Designing a nanobody against scallop thioredoxin

The target is a thioredoxin from the scallop family, Pectinidae, a small redox protein with a conserved WCGPC active-site motif.

Target sequence: MKDVYNMEQFETILREAGNKLVVVDFKATWCGPCKAIGPVYKNMAENEEYKNVVFCTVDVDEAPEVAEEYEVEMMPAFMFFKNGKKIKEILGANKDKIKSFIEETM

The binder is a 122-residue nanobody, numbered sequentially rather than by an antibody scheme.

Starting sequence: QVQLQESGGGSVQPGGSLTLSCAASGYSIINYITGWFRQAPGKENEGVAAISGKRGISTYADSVKGRFTISRDNAKDTVYLRMNSLKPEDTAIYYCASIKEGDWFGGNLDYWGQGTQVTVSS

This is the structural model for those sequences.
């Protein structure tokens, strides 16, 4: 699982992912629902079934330029990228919806 | 002296709407996480929603997501909670609370208001 701190780092992750699905978890330390879904997200990132999926995290207070670029207004927010393009956004800690979309698009 | 003053509470029928306000004085909300906790009879204190003063990014408890909207006006040092589609289980005393940094939902916060009653009953 990759921690993102700035736009240059994130752009590199997108380029190196090729055609793999990239998932980004936008979070903050003060966000309770972000903390509640964190272990579930980490377990997905460690799951062999999703080994071809790139899992990222962005703390909006540590990487505000990334949060601003993607216009994050509510947390948790999960953004999905393929071939360098955002293809989906899921707002809130809906683990079933996140898992389903990953399995449909990986 | 630091104060948080809630207003906008009251009684409403199920399906109704209310907007709560939290006016801060004695400090500026731009550098704080501010939001709402609620205490229903016989239940633990529950974090409802919070918003960053500087970034304007919000978060919600699952029980209110999609029905409640938190917003802020940093120039007026005021935070708002618009509550739509109210249900009897939303009945509680609502407290405005803030922290400069740390776990807002953990409940150990720097400032607390006195609370405003919201009652949803048929």
């Amino acid at each position: 699982m990759k921690d993102v701190y700035n736009m240059e780092q994130f752009e590199t992750i997108l380029r190196e992912a090729g055609n793999k699905l990239v998932v980004v978890d936008f979070k903050a330390t003060w966000c309770g629902p972000c903390k509640a879904i964190g272990p579930v997200y980490k377990n997905m990132a460690e799951n062999e079934e999703y080994k071809n999926v790139v899992f990222c995290t962005v703390d909006v207070d540590e990487a505000p330029e990334v949060a601003e670029e993607y216009e994050v207004e509510m947390m948790p927010a999960f953004m999905f990228f393929k071939n360098g393009k955002k293809i989906k956004e899921i707002l809130g800690a809906n683990k079933d919806k996140i898992k389903s979309f990953i399995e449909e698009t990986m | 002296q630091v104060q948080l003053q809630e207003s906008g509470g009251g009684s409403v029928q199920p399906g109704g709407s209310l907007t709560l306000s939290c006016a801060a004085s004695g400090y500026s909300i731009i550098n704080y996480i501010t939001g709402w906790f609620r205490q229903a009879p016989g239940k633990e204190n529950e974090g409802v929603a919070a918003i960053s003063g500087k970034r304007g990014i919000s978060t919600y408890a699952d029980s209110v997501k999609g029905r409640f909207t938190i917003s802020r006006d940093n120039a007026k040092d005021t935070v708002y909670l618009r509550m739509n589609s109210l249900k009897p289980e939303d009945t509680a005393i609502y407290y405005c609370a803030s922290i400069k940094e740390g776990d807002w939902f953990g409940g150990n916060l720097d400032y607390w208001g006195q609370g405003t009653q919201v009652t949803v009953s048929s």

The site covers the target's active-site residues W30 to P33, nearby K35, a patch around V60, D61 and P64, and the loop from V72 to M75. The nanobody meets it mainly through CDR2, pairing backbone with that loop, while CDR1, CDR3 and framework residues Y60 and K65 add contacts. All structures and binding changes here are computed by a model, not measured. Mutations are always in the nanobody, and the partners named for them belong to the target.

We begin with N31R, I57L and S58K. N31 in CDR1 has no steady partner. In CDR2, I57 lies against V60, V72, M74 and M75, and S58 pairs backbone with E73 and M75, with a further hydrogen bond to the E73 backbone. Predicted binding is reduced. R31 finds no partner, K58 keeps only the backbone pairing, and L57 trades V72 and M74 for E73. Leucine may fit this hydrophobic patch less well, though its effect is not isolated.

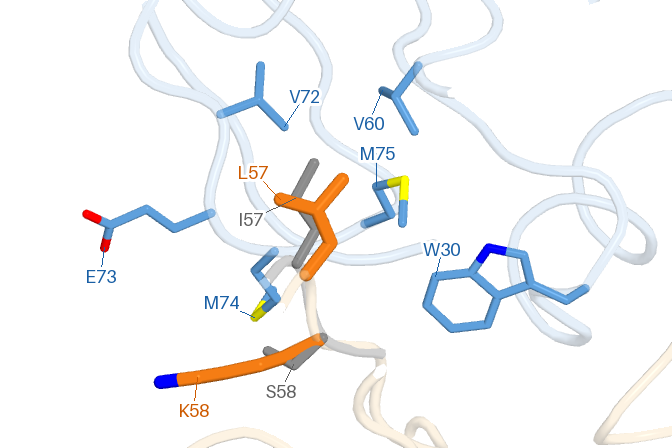
I57L and S58K near V60 and V72 to M75, with old side chains gray, new ones orange and target residues blue. In every panel, a dashed line is a polar contact in that particular model; some don't hold up in repeat predictions, and the text doesn't count them.

The next step applies the same I57L and S58K with K54R, at a CDR2 position without a steady contact. This variant ranks worse. R54 stays free and the contacts at 57 and 58 change as before, which points to the shared pair as the cause.

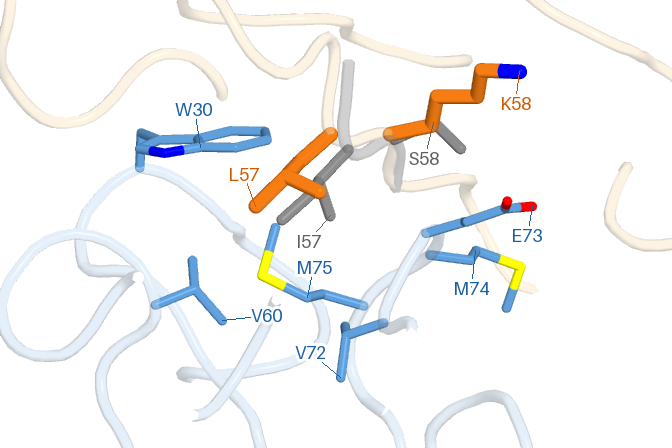
I57L and S58K beside the target's W30, V60 and V72 to M75.

I33L, T59F and D103T follow. I33 in CDR1 rests on W30, T59 in CDR2 touches W30 and C31 and hydrogen-bonds to the M75 backbone, and D103 in CDR3 forms a salt bridge with K35. Predicted binding falls sharply, and the model cannot place the nanobody reliably. Crowding at 59 and loss of the charge pair are both plausible causes.

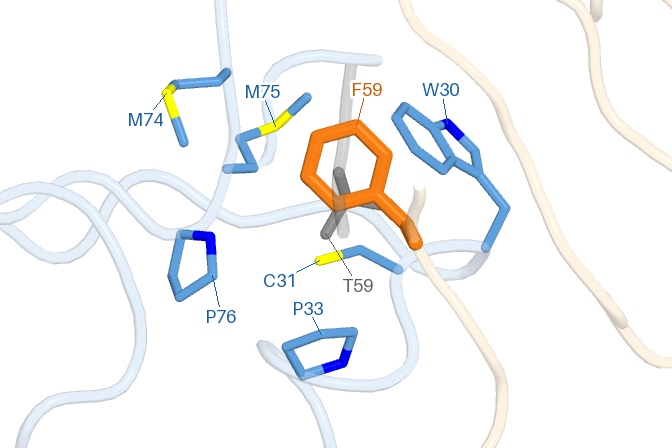
T59F among the target's W30, C31, P33 and M75.

In CDR3 come F105W and G106S. F105 covers C31, G32 and P33, while G106 has no regular partner. Predicted binding improves, making this the best design so far. W105 covers the same residues and S106 stays off the target. Elsewhere, T59 exchanges its hydrogen bond to M75 for packing, and A50 eases off W30. The broader indole may suit the exposed glycine and proline, though serine could also help by restraining the loop.

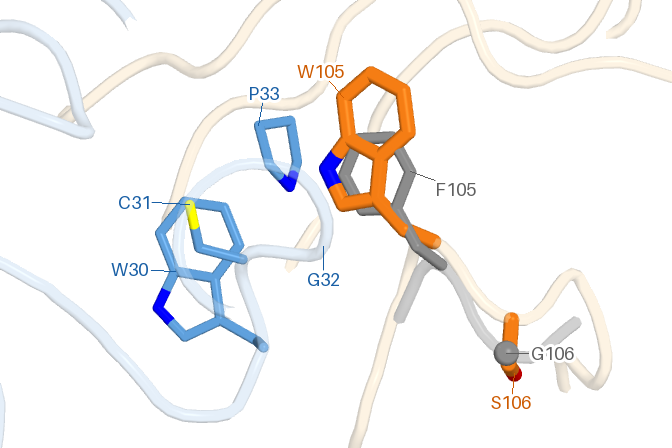
F105W and G106S beside the target's W30 to P33.

T59Y is then tried alone, replacing a threonine now nestled among W30, C31 and M75. It ranks far worse, with no dependable binding pose. The likely explanation is that this space cannot take an aromatic ring.

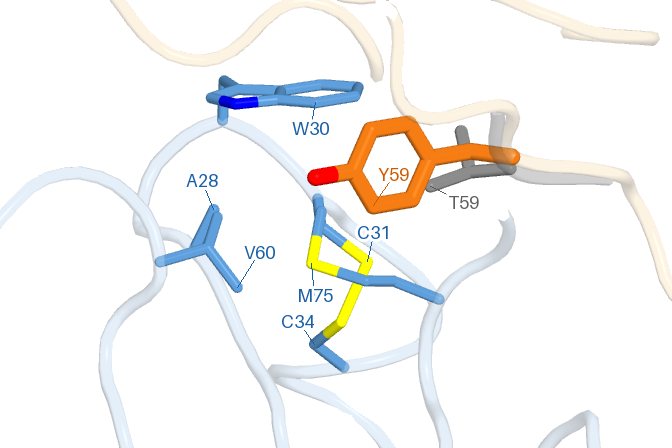
T59Y overlaid on the earlier pose, near the target's W30, C31 and M75.

The following step combines I33F, T59M and G102D. I33 and T59 both lean on W30, and G102 in CDR3 only grazes it. Predicted binding is greatly reduced and the pose becomes uncertain. Each mutation adds bulk around the same tryptophan, so crowding is a reasonable guess.

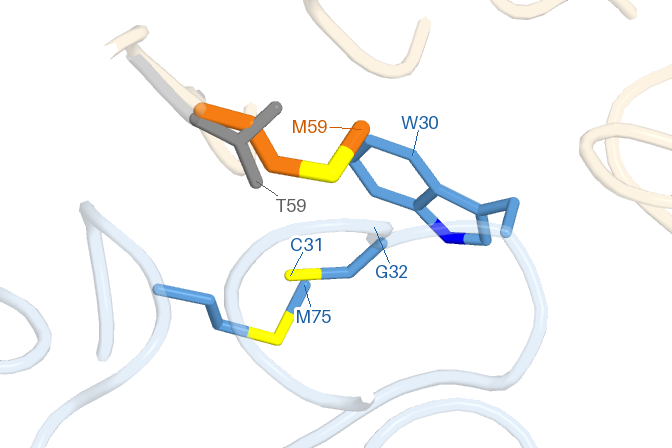
T59M superposed on the earlier pose, beside the target's W30, C31 and M75.

A50F and D103K alter a CDR2 alanine that just brushes W30 and the aspartate paired with K35. The result ranks much worse, and no convincing complex emerges. Lysine would put like charges together, and phenylalanine may not fit beside W30; either could be responsible.

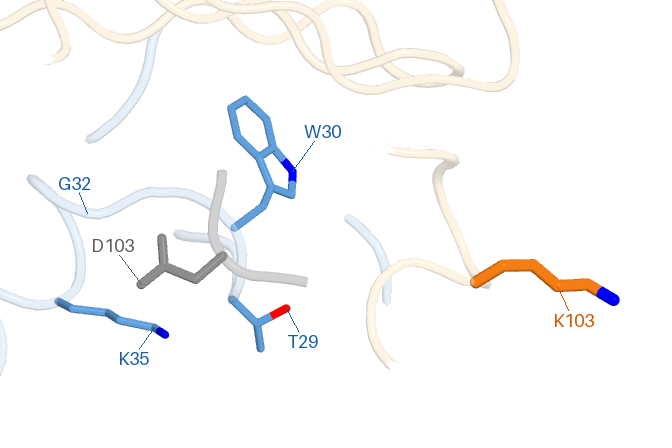
D103K laid onto the earlier pose, near the target's W30, G32 and K35.

I33L, A50F and T59D change residues around W30 while leaving D103 alone. Predicted binding drops steeply, again without a trustworthy pose. Besides any crowding from F50, aspartate would bring a charge into the largely nonpolar space by C31 and M75.

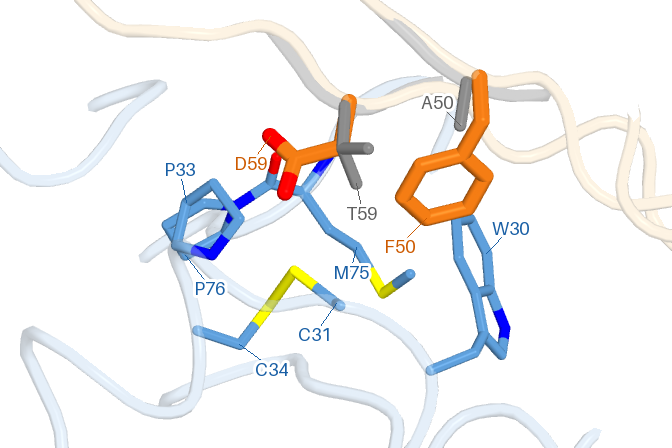
T59D and A50F overlaid on the earlier pose, near the target's W30, C31 and M75.

Next are A50Y, S58P and T59P, at the alanine near W30, the serine paired with E73 and M75, and the threonine against C31. The variant ranks far worse and has no settled placement. Proline lacks an amide hydrogen and restricts the backbone, so it probably disrupts the pairing, whatever Y50 adds.

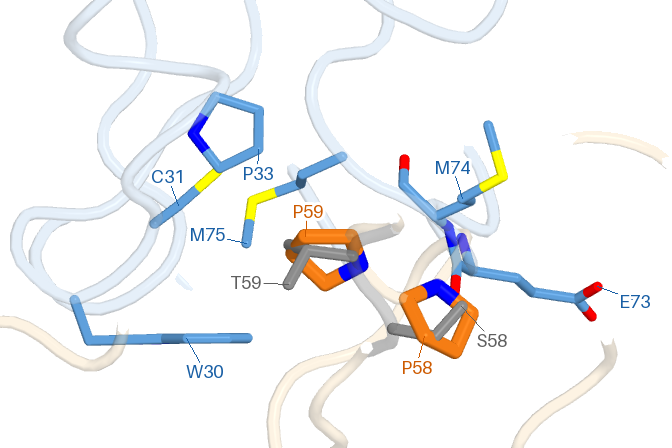
S58P and T59P laid onto the earlier pose, beside the target's W30 and E73 to M75.

R55Y, G56L and W105T come together. In CDR2, R55 rests on P64 and G56 skims E73, while W105 covers C31 to P33. Predicted binding is reduced. Y55 and L56 make much the same contacts as their predecessors, but T105 leaves the active-site surface and hydrogen-bonds to K35. That bond and some added packing on W30 apparently do not replace the ring, although the CDR2 mutations may share the cost.

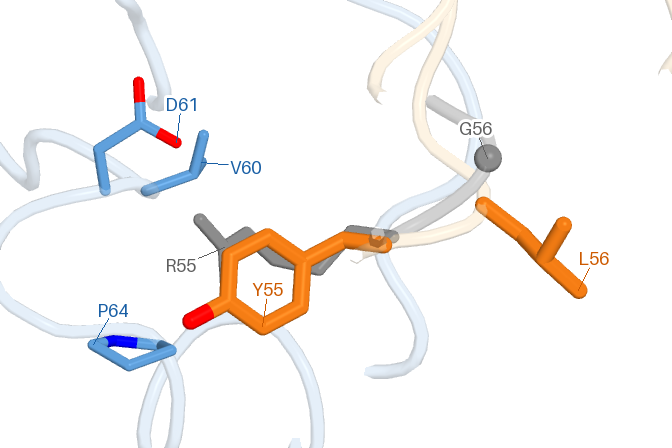
R55Y and G56L near the target's V60, D61 and P64.

S58T and W105F are conservative swaps at the backbone pairing and over the active site. Together they rank far worse. T58 keeps the serine's hydrogen bonds, F105 reaches G32 and P33 but not C31, and I57 slips off V72 and E73. This is consistent with a preference for tryptophan at 105, but the contacts hardly explain so large a drop, and T58 may contribute.

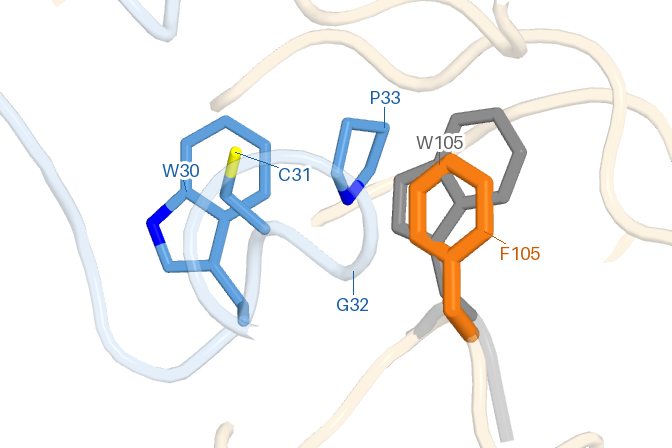
W105F beside the target's W30, C31, G32 and P33.

I33W, S52V and W105T change the W30 contacts made by I33 and by S52 in CDR2, along with the ring over P33. Predicted binding is much reduced, and the model finds no reliable arrangement. A variant with T105 held its pose earlier, so the added bulk at 33 or 52 is suspect.

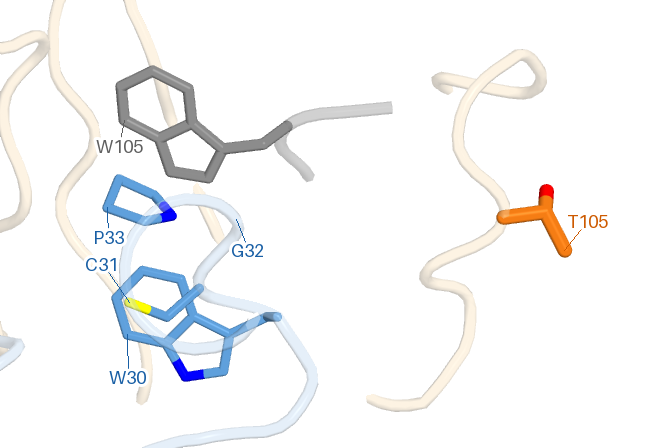
W105T superposed on the earlier pose, near the target's W30 to P33.

W105K alone replaces the indole on C31, G32 and P33. It ranks worse. K105 makes no lasting contact, the nanobody's R55 leaves P64, and its E101 comes near the like-charged D61. Tryptophan clearly does better in the model, probably because a flexible, charged chain cannot supply its flat packing surface.

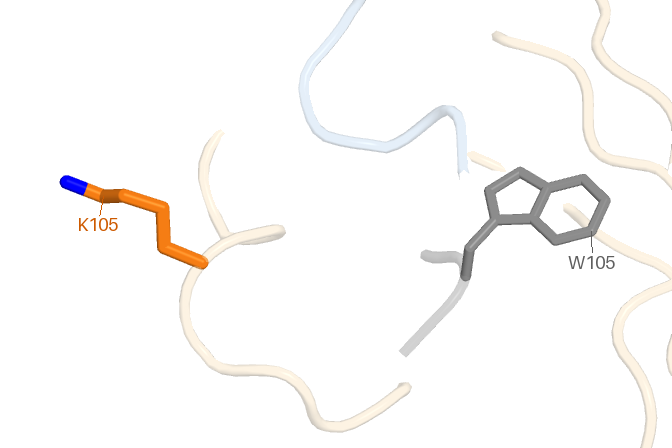
W105K with the old binder laid onto the new pose, and no target residue close enough to draw.

T59G removes the side chain between W30, C31 and M75. Predicted binding is reduced, though the complex keeps a pose. G59 only grazes W30 and M75, and I57 loses V72 and E73, while W105 picks up W30. Set beside T59Y, this suggests a space that needs filling but holds only a small group.

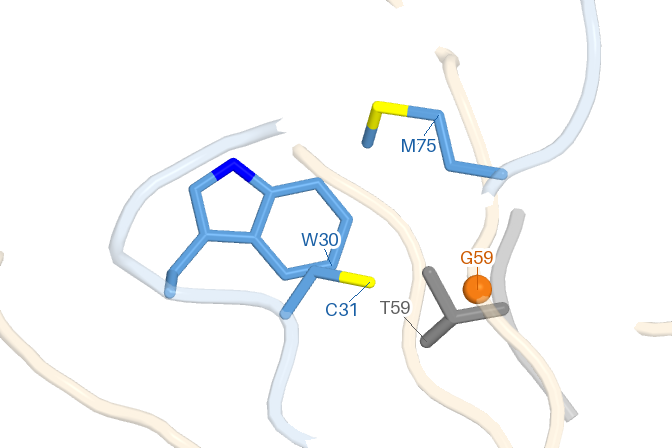
T59G near the target's W30, C31 and M75.

S58Y replaces the serine that hydrogen-bonds to E73 and M75. The variant ranks better and becomes the best design so far. Y58 keeps the backbone pairing and gives up the extra bond to E73, but now lies against E73 and M74 as I57 lets go of them. The nanobody's R55 also gains a hydrogen bond to the V60 backbone. Aromatic rings pack well on methionine, and this new surface appears to outweigh the lost bond.

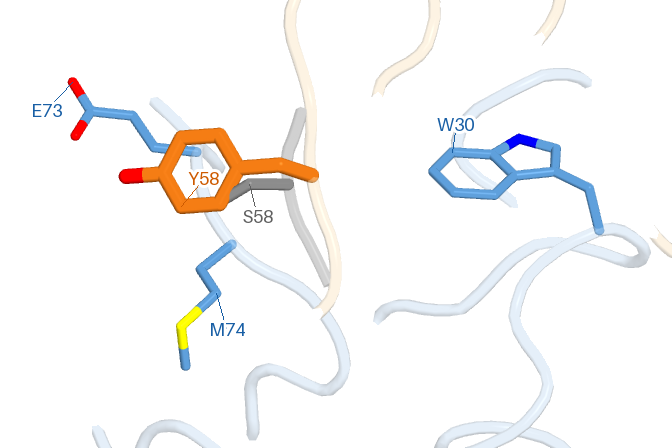
S58Y beside the target's W30, E73 and M74.

S28A, S52H and E101S are tried on that design. S52 touches W30, whereas S28 in CDR1 and E101 in CDR3 have no steady partners. Predicted binding is essentially unchanged, and the mutations are not kept. H52 still meets W30, and the other two remain free. The nanobody loses R55's bond to V60, a backbone bond from W104 to W30, and W105's contact with C31, at no evident net cost.

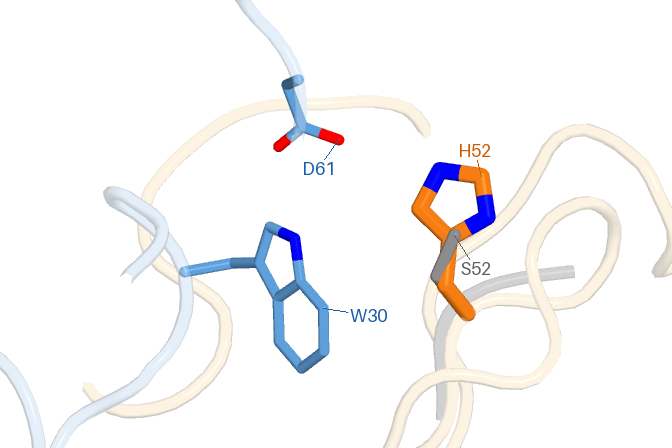
S52H near the target's W30 and D61.

I57P, Y58H and T59R rewrite the stretch that packs on V60, V72 to M75, W30 and C31. Predicted binding falls a long way, with no credible pose. Proline could distort the paired strand and arginine is probably too large for 59, but their effects cannot be separated from that of histidine.

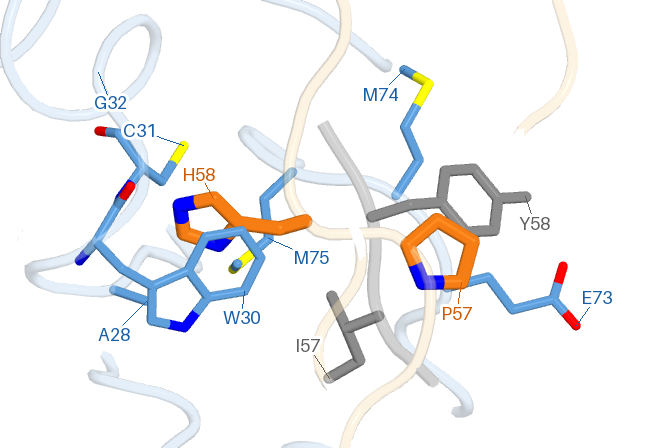
I57P and Y58H overlaid on the earlier pose, near the target's W30 and E73 to M75.

Y58W enlarges the ring lying on E73 and M74. It ranks about the same, so tyrosine stays. W58 retains the backbone pairing and the packing on M74, though not on E73, and I57 regains M74. Either ring seems able to cover the methionine.

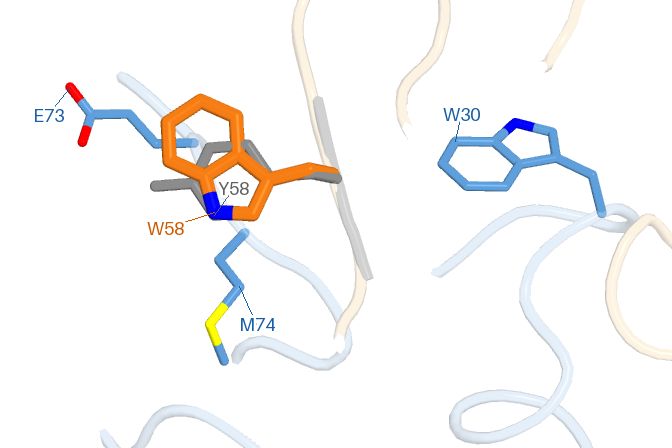
Y58W beside the target's W30, E73 and M74.

S28A and S52H return, this time with L109P in CDR3. Of the old residues, only S52 has a steady contact, with W30. Predicted binding improves, and all three are kept. H52 packs on W30, while A28 and P109 stay off the target. R55 leaves P64, and the W104 bond to W30 and W105 contact with C31 are again lost, so the contacts do not explain the gain. Comparison with the E101S version suggests that P109 helps, perhaps by stiffening CDR3, or that keeping E101 matters.

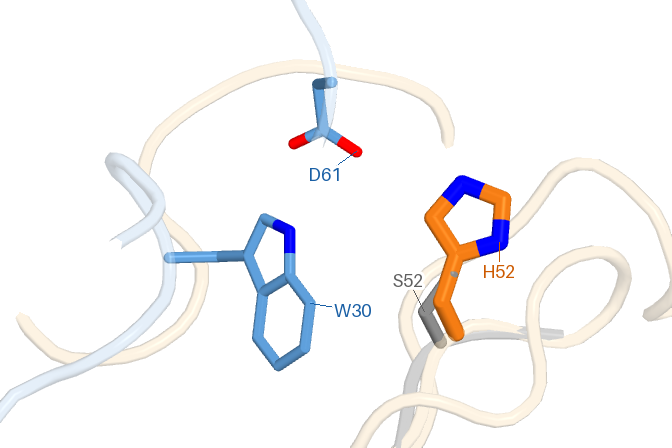
S52H with the target's W30 and D61 alongside.

The best design overall carries S28A, S52H, S58Y, F105W, G106S and L109P. It ranks far better than the start, and its modelled interface is confident.

Final sequence: QVQLQESGGGSVQPGGSLTLSCAASGYAIINYITGWFRQAPGKENEGVAAIHGKRGIYTYADSVKGRFTISRDNAKDTVYLRMNSLKPEDTAIYYCASIKEGDWWSGNPDYWGQGTQVTVSS

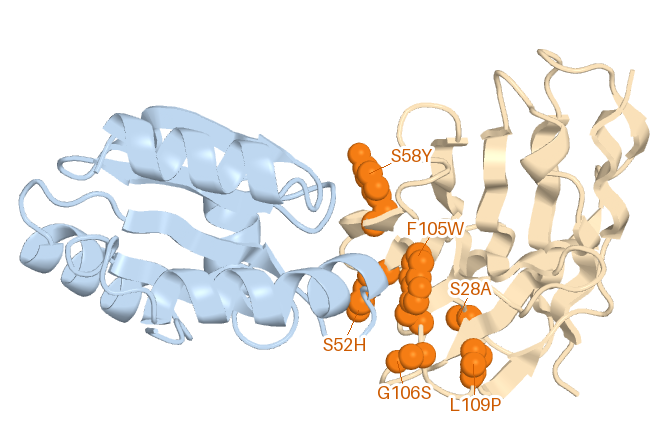
The final complex, with the target pale blue, the nanobody pale orange and side chains that differ from the start as orange spheres.

For this target, the predictions favor a CDR2 strand that pairs backbone with E73 and M75. Along it, they favor isoleucine at 57 against V60, V72 and M75, tyrosine or tryptophan at 58 over M74, and a compact threonine at 59 beside W30 and C31. In CDR3, tryptophan at 105 is the preferred cover for G32 and P33. The nanobody's I33, A50 and serine or histidine at 52 surround W30, its Y60 and K65 rest on M74, and its R55 and D103 form salt bridges with D61 and K35, although none of these is tested alone.

The predictions disfavor an aromatic ring or glycine at 59 and lysine at 105. On the weaker evidence of combined mutations, they also argue against bulky residues at 33 and 50, prolines from 57 to 59, a small polar residue at 105, and losing the negative charge at 103.